Student: Which surface of the target does this binder cover?

The target, a YpoC-like domain-containing protein from Bacillaceae: MNDQSMTASDLLEEWNGMKAQLEDVFRKREQKNAKLLMEKGIALFNQFLNIANDLDVSIGKVISYDELDVKPVNLKERLEFIISRPHLYHSYRQLSELMIELQKLYVKNELIKKSSSRKS

The starting design, a 71-residue minibinder: SDEELDEALIKEFKKGAKKLDRAELFIYAYILLKKSKNKKRFVKIAKEVLSPEDRDLVDRALKVVEEEESQ

Folding the sequences together gives this model.
Amino acid sequence: MNDQSMTASDLLEEWNGMKAQLEDVFRKREQKNAKLLMEKGIALFNQFLNIANDLDVSIGKVISYDELDVKPVNLKERLEFIISRPHLYHSYRQLSELMIELQKLYVKNELIKKSSSRKS
Amino acid sequence: SDEELDEALIKEFKKGAKKLDRAELFIYAYILLKKSKNKKRFVKIAKEVLSPEDRDLVDRALKVVEEEESQ
Repeated sequence: MNDQSMTASDLLEEWNGMKAQLEDVFRKREQKNAKLLMEKGIALFNQFLNIANDLDVSIGKVISYDELDVKPVNLKERLEFIISRPHLYHSYRQLSELMIELQKLYVKNELIKKSSSRKS
Repeated sequence: SDEELDEALIKEFKKGAKKLDRAELFIYAYILLKKSKNKKRFVKIAKEVLSPEDRDLVDRALKVVEEEESQ
């Protein structure tokens, strides 16, 4: 129905495709290509973070990670490591963990919203 | 106008850059660059207000935006 804005489903589908590419480039030790894909993955994760917190990414508002309600634990510290070392396989693994954790939090939060809606 | 939009985006970046850490700065630059009409000028000015350690983040954000727009 609505394809004008990226949904969480669209984003996760894109990430799954990127994971396959990242595994391939890391296996082949193509560090420059891995860094480039990691930069895109970091941007994709932040888009997911905005979706999970019902934030409009089209607005130039400053959003501190401390202000987010739906986020993985220790988000700032984990992202700082990843963005400082995007070429490392370890950073890719940490980014992948953040994606999985955010997906779980997103699903849980959506279920809570549906339960609250039924009670009204 | 395009110039007025970019000046507003640059002004917003200058306000935000003083209080953001590196990861927040990367995403903030990304968001504003997606809206910017003269991205190279935005990057040049953004780098002027950033510490040397953080300047690469704006170049990295630009690369992602440009790749997205080429698809």

Tutor: It covers a helical face, where hydrophobic side chains lie among charged ones, and a neighbouring loop. Every structure and binding outcome here comes from prediction, and none is measured. Each mutant is made from, and compared with, the best design so far, called the template.

Student: What does Tyr30 to Ser do in the binder's second helix?

Tutor: It is expected to hurt. Tyr30 rests on target Ala43 and hydrogen-bonds to target Gln47, while the mutant has no reliable placement. Serine is probably too short to cover that patch.

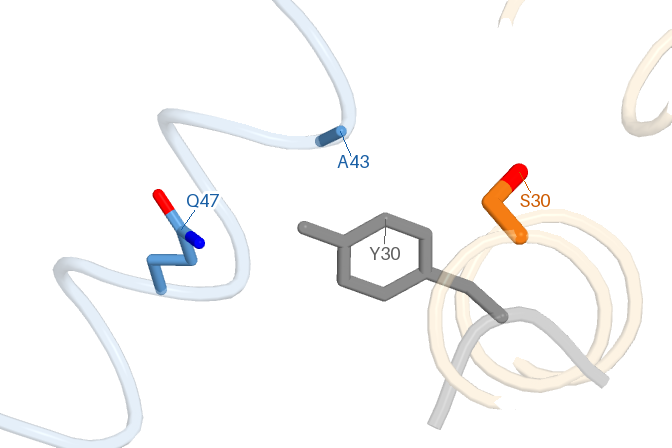
Tyr30 to Ser near target Ala43 and Gln47, with the old side chain gray, the new one orange and target residues blue. Each close-up shows one of several predicted models, with close polar atoms joined by dashes; the text counts only contacts that most of the models share.

Student: And Glu12 to Asn with Ala23 to Lys?

Tutor: Predicted affinity decreases. Glu12, in the first helix, only grazes target Gly60, but Ala23, in the second, nestles against target Tyr65, Leu79 and Glu80. The mutant's binding mode is uncertain. Lysine may suit that partly hydrophobic site poorly, though the two substitutions cannot be separated.

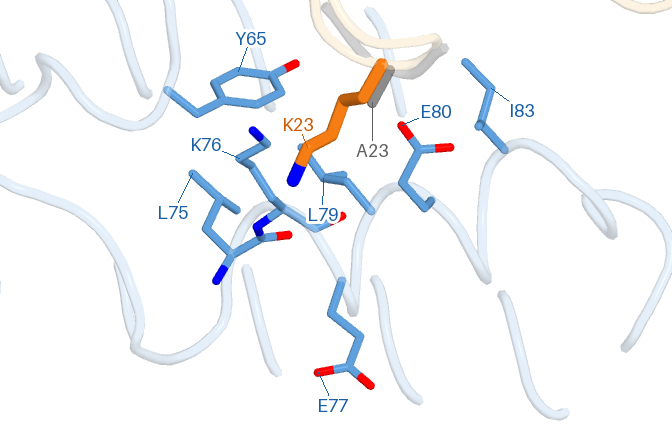
Ala23 to Lys, overlaid on the template's pose near target Tyr65, Leu79 and Glu80.

Student: What about Asp21 to Tyr, in the loop between those helices?

Tutor: This mutant is expected to be a weaker binder. Asp21 forms a salt bridge with target Lys76, although it also lies near the negative target Glu80. With tyrosine, no clear docking emerges, perhaps because a ring is too bulky here.

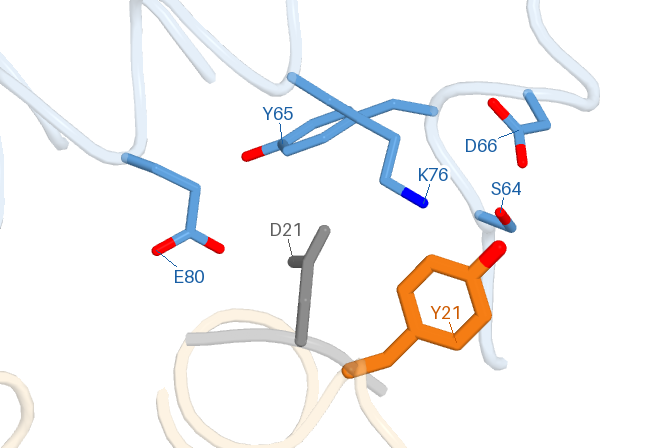
Asp21 to Tyr, overlaid on the template's pose near target Lys76 and Glu80.

Student: And Asp21 to Phe with Arg22 to Glu?

Tutor: The pair is expected to hurt, and the binder's placement is again unclear. A ring replaces the aspartate, while Arg22, which brushes target Glu80 and Ser84, turns negative. Crowding or charge repulsion could be responsible.

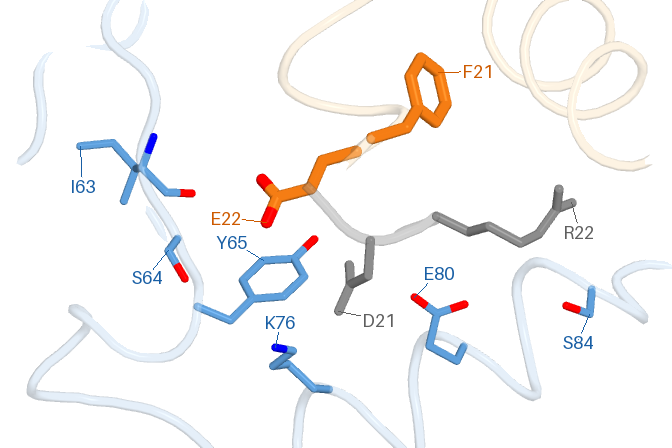
Asp21 to Phe and Arg22 to Glu, overlaid on the template's pose near target Lys76, Glu80 and Ser84.

Student: How does Glu24 to Ser fare, in the second helix?

Tutor: Predicted affinity decreases. Glu24 lies against target Tyr65 and hydrogen-bonds to its backbone and to target Ser64. The mutant yields no dependable complex, and serine may simply lack the reach.

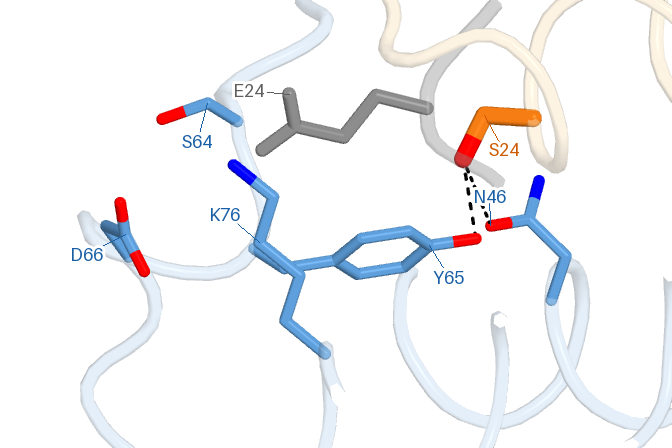
Glu24 to Ser near target Ser64 and Tyr65.

Student: What about Glu67 to Asp, in the fourth helix?

Tutor: It is expected to help greatly, and this mutant becomes the template. The shorter acid keeps the salt bridge to target Lys40 without lying against it. Binder Phe26 now meets target Glu39, and binder Ile27 meets target Ile42, while hydrogen bonds to target Ser64 and Gln47 disappear. Better seating of the second helix may outweigh those losses.

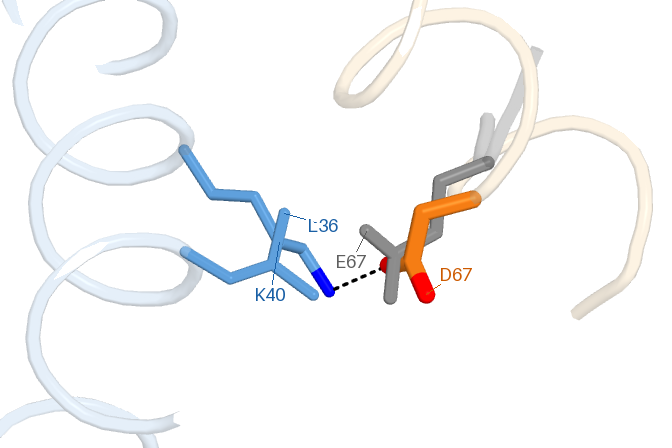
Glu67 to Asp near target Leu36 and Lys40.

Student: And Arg60 to Asp, also in the fourth helix?

Tutor: Predicted affinity decreases sharply. Arg60 forms a salt bridge with target Glu39 and a hydrogen bond to the backbone of target Ile83. The mutant cannot be placed with confidence, plausibly because a short acid cannot replace either interaction and would repel that glutamate.

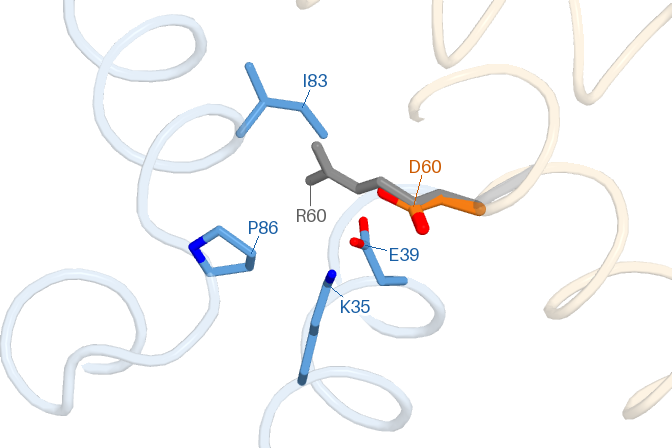
Arg60 to Asp, overlaid on the template's pose near target Glu39 and Ile83.

Student: What does Gly16 to Asn do in the first helix?

Tutor: The mutant is expected to be a stronger binder and is carried forward. Glycine makes no lasting contact, whereas asparagine leans on target Val62, and binder Glu24 regains its hydrogen bond to target Ser64. A side chain here probably improves coverage of the target loop.

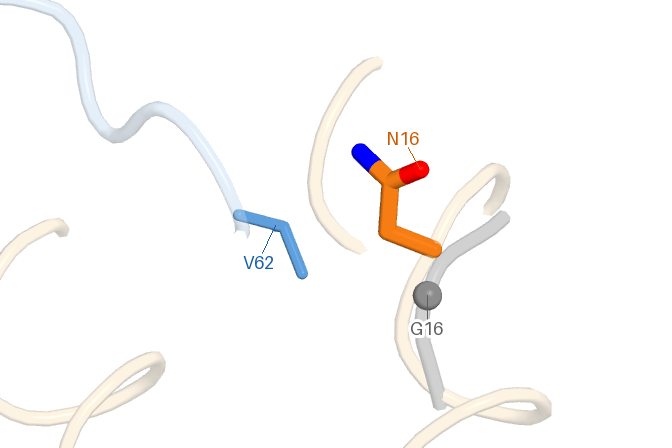
Gly16 to Asn near target Val62.

Student: And Leu57 to Val, in the fourth helix?

Tutor: It is expected to hurt badly. Leu57 only skims target Ile83, yet the mutant has no convincing bound position. The contacts do not explain so large an effect, though leucine may support the binder's own fold.

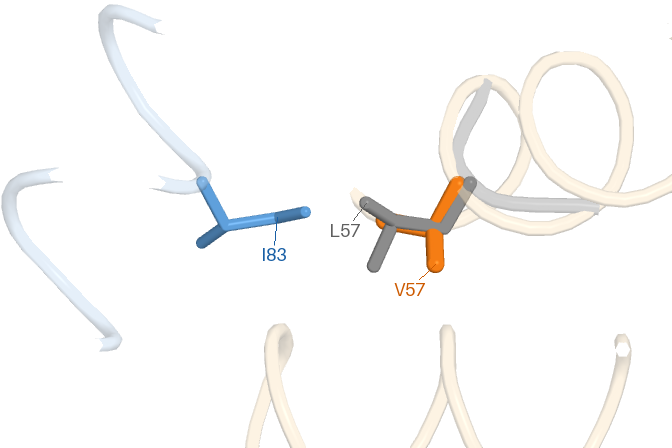
Leu57 to Val, overlaid on the template's pose near target Ile83.

Student: What about Asn16 to Lys with Lys35 to Trp?

Tutor: Predicted affinity decreases steeply. Binder position 16 trades its contact with target Val62 for a hydrogen bond to the backbone of target Gly60. Position 35, in the binder's second helix, gives up a hydrogen bond to the backbone of target Val57 and lies on target Ile59. Binder Ala23 also loses touch with target Ile83. The new contacts apparently fail to repay the old, but either substitution could be at fault.

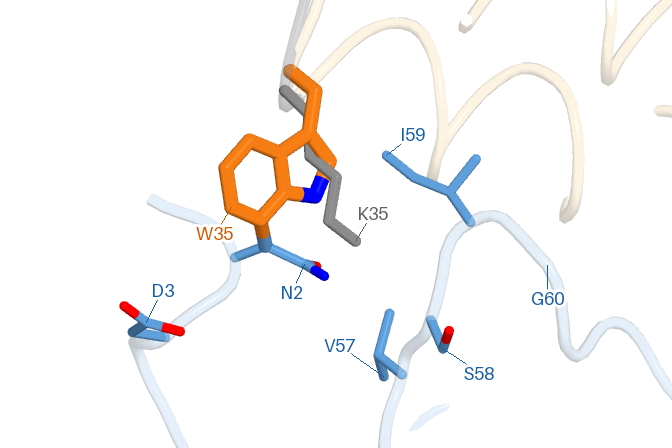
Lys35 to Trp near target Val57, Ile59 and Gly60.

Student: And Tyr28 to Phe, in the second helix?

Tutor: Predicted affinity is about unchanged, so the template keeps tyrosine. Both rings sit on target Val62, which suggests that the hydroxyl adds little in this template.

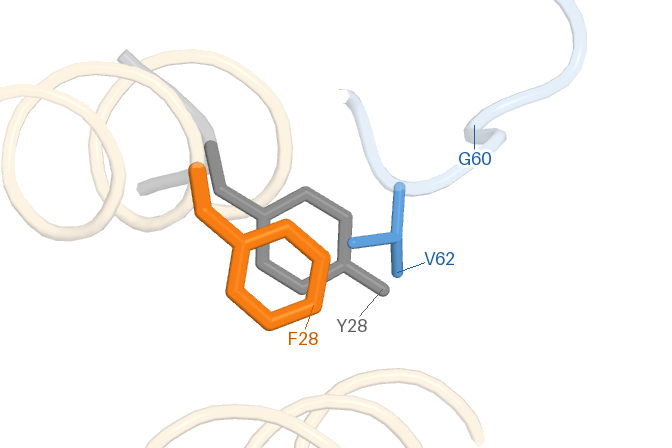
Tyr28 to Phe near target Gly60 and Val62.

Student: How about Ala23 to Tyr with Tyr30 to Ile?

Tutor: This is expected to be a much weaker binder. In the template, Ala23 touches target Leu79 and Ile83, and Tyr30 covers target Ala43. The mutant docks differently, with Tyr23 on target Lys104 and Val107, and Ile30 on target Ser9 and Leu12. The pair seems to disfavor the original fit, but that does not tell us what either does alone.

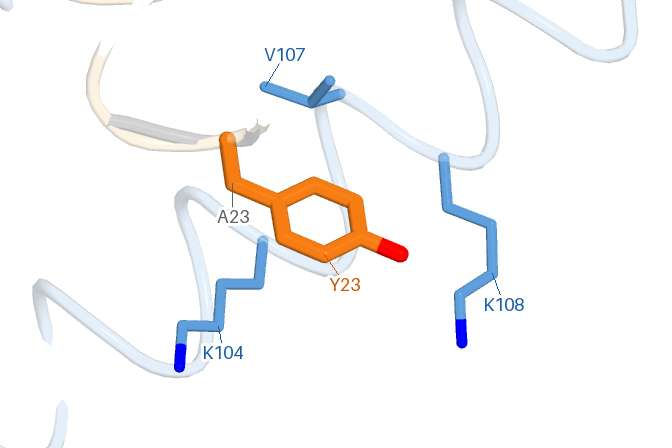
Ala23 to Tyr near target Lys104 and Val107, with the old binder overlaid on the new pose.

Student: And Ile27 to Leu, in the same helix?

Tutor: It is expected to hurt considerably. Isoleucine touches target Ile42, Ala43 and Asn46, while leucine keeps only Asn46, and contacts gained elsewhere do not compensate. The side chains are the same size, so the position of the branch probably matters.

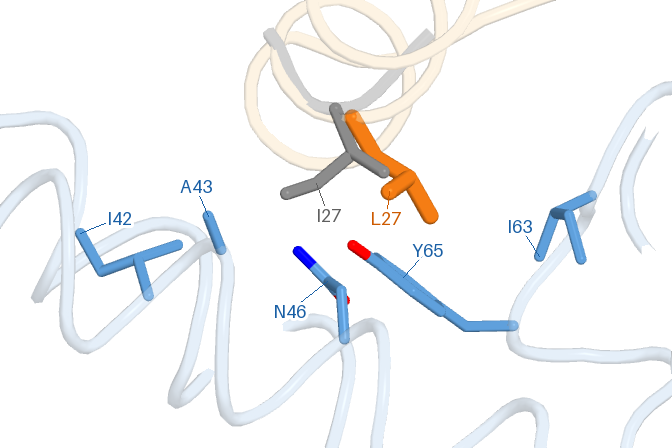
Ile27 to Leu near target Ile42, Ala43 and Asn46.

Student: What does Leu57 to Glu do?

Tutor: Predicted affinity decreases greatly, and no trustworthy complex emerges. Leucine's light touch on target Ile83 again explains little. Both valine and glutamate fare poorly, so this position may need leucine's shape as well as its hydrophobicity.

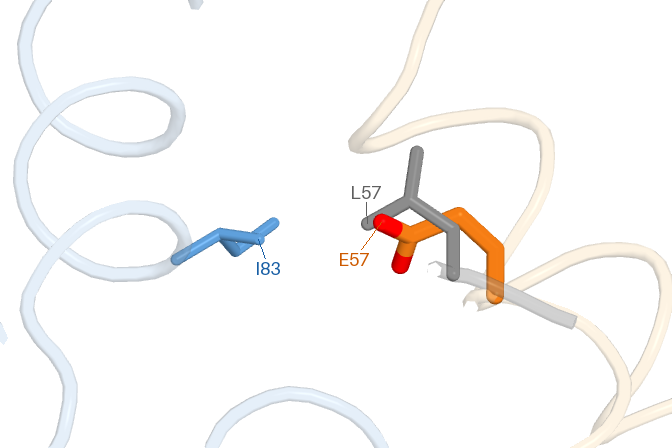
Leu57 to Glu near target Ile83.

Student: And Leu32 to Glu with Arg60 to Asn?

Tutor: The mutant is expected to be a far weaker binder, with its docking unresolved. Leu32, in the second helix, has no consistent target contact, while Arg60 holds target Glu39 and Ile83. Losing arginine's charge and reach would fit the result with aspartate, but a new charge at position 32 may also contribute.

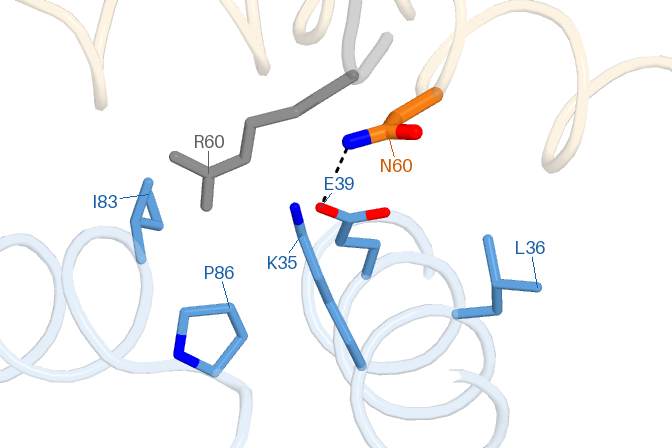
Arg60 to Asn near target Lys35, Glu39 and Ile83.

Student: What about Asp21 to Ser?

Tutor: Predicted affinity increases greatly, making this the template. The salt bridge to target Lys76 goes, but serine hydrogen-bonds to target Glu80, which binder Ala23 now also rests against. Replacing repulsion with a hydrogen bond is the likely benefit. Tyrosine and phenylalanine remove the charge too, so serine's small size seems important.

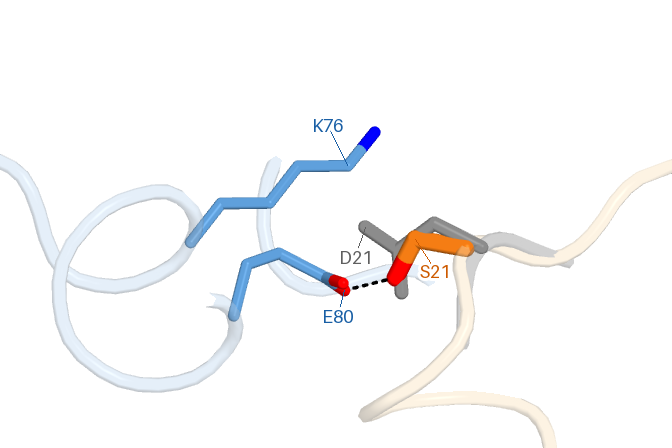
Asp21 to Ser near target Lys76 and Glu80.

Student: And Leu9 to Ile, in the first helix, with Ala23 to Tyr?

Tutor: The pair is expected to help, and both are kept. Ile9 settles onto target Ile59, which leucine hardly reaches. Tyr23 retains alanine's contacts with target Leu79 and Ile83, extends to target Ile42 and Tyr65, and hydrogen-bonds to target Asn46. Binder Tyr28 gains a hydrogen bond to the backbone of target Ile59, while binder Glu24 loses those to target Ser64 and Tyr65. Fuller packing may explain the gain, though neither substitution is isolated. Tyr23 is evidently tolerated in this template, hinting that its earlier result depends on Ile30 or other differences in context.

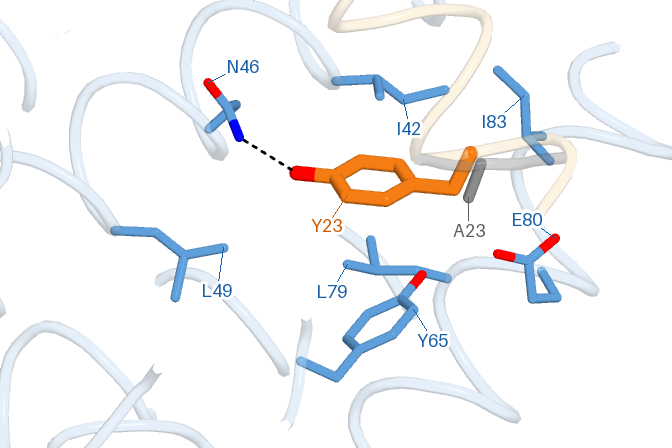
Ala23 to Tyr near target Ile42, Asn46, Tyr65, Leu79 and Ile83.

Student: Which design ranks highest overall?

Tutor: That one, which is expected to be a much stronger binder than the start. It carries Leu9 to Ile, Gly16 to Asn, Asp21 to Ser, Ala23 to Tyr and Glu67 to Asp.

Its sequence is: SDEELDEAIIKEFKKNAKKLSRYELFIYAYILLKKSKNKKRFVKIAKEVLSPEDRDLVDRALKVVEDEESQ

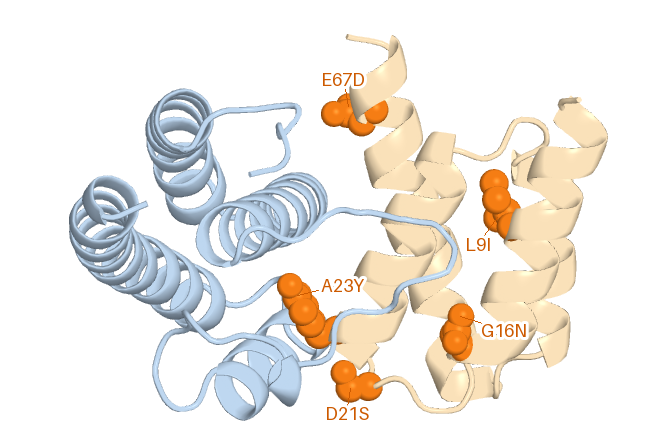
The final complex, with the target pale blue, the binder pale orange and side chains that differ from the start as orange spheres.

Student: So what does this target want from a binder?

Tutor: The predictions favor aromatic and hydrophobic side chains along the binder's second helix, with Tyr23, Phe26, Ile27 and Tyr30 covering the patch around target Ile42, Ala43, Asn46 and Ile83. Binder Ile9, Asn16 and a ring at position 28 cover the target loop at Ile59 and Val62, and binder Glu24 reaches target Tyr65. Around these, the predictions favor matched polar partners: a small, neutral hydrogen-bond donor at 21 for target Glu80, arginine at 60 for target Glu39, and a short acid at 67 for target Lys40.

On the binder, they argue against an acid or a large ring at 21, an acid at 60, and trimming 24 or 30 to serine. They also favor leaving Ile27 and Leu57 alone, since even conservative substitutions there sharply decrease predicted affinity.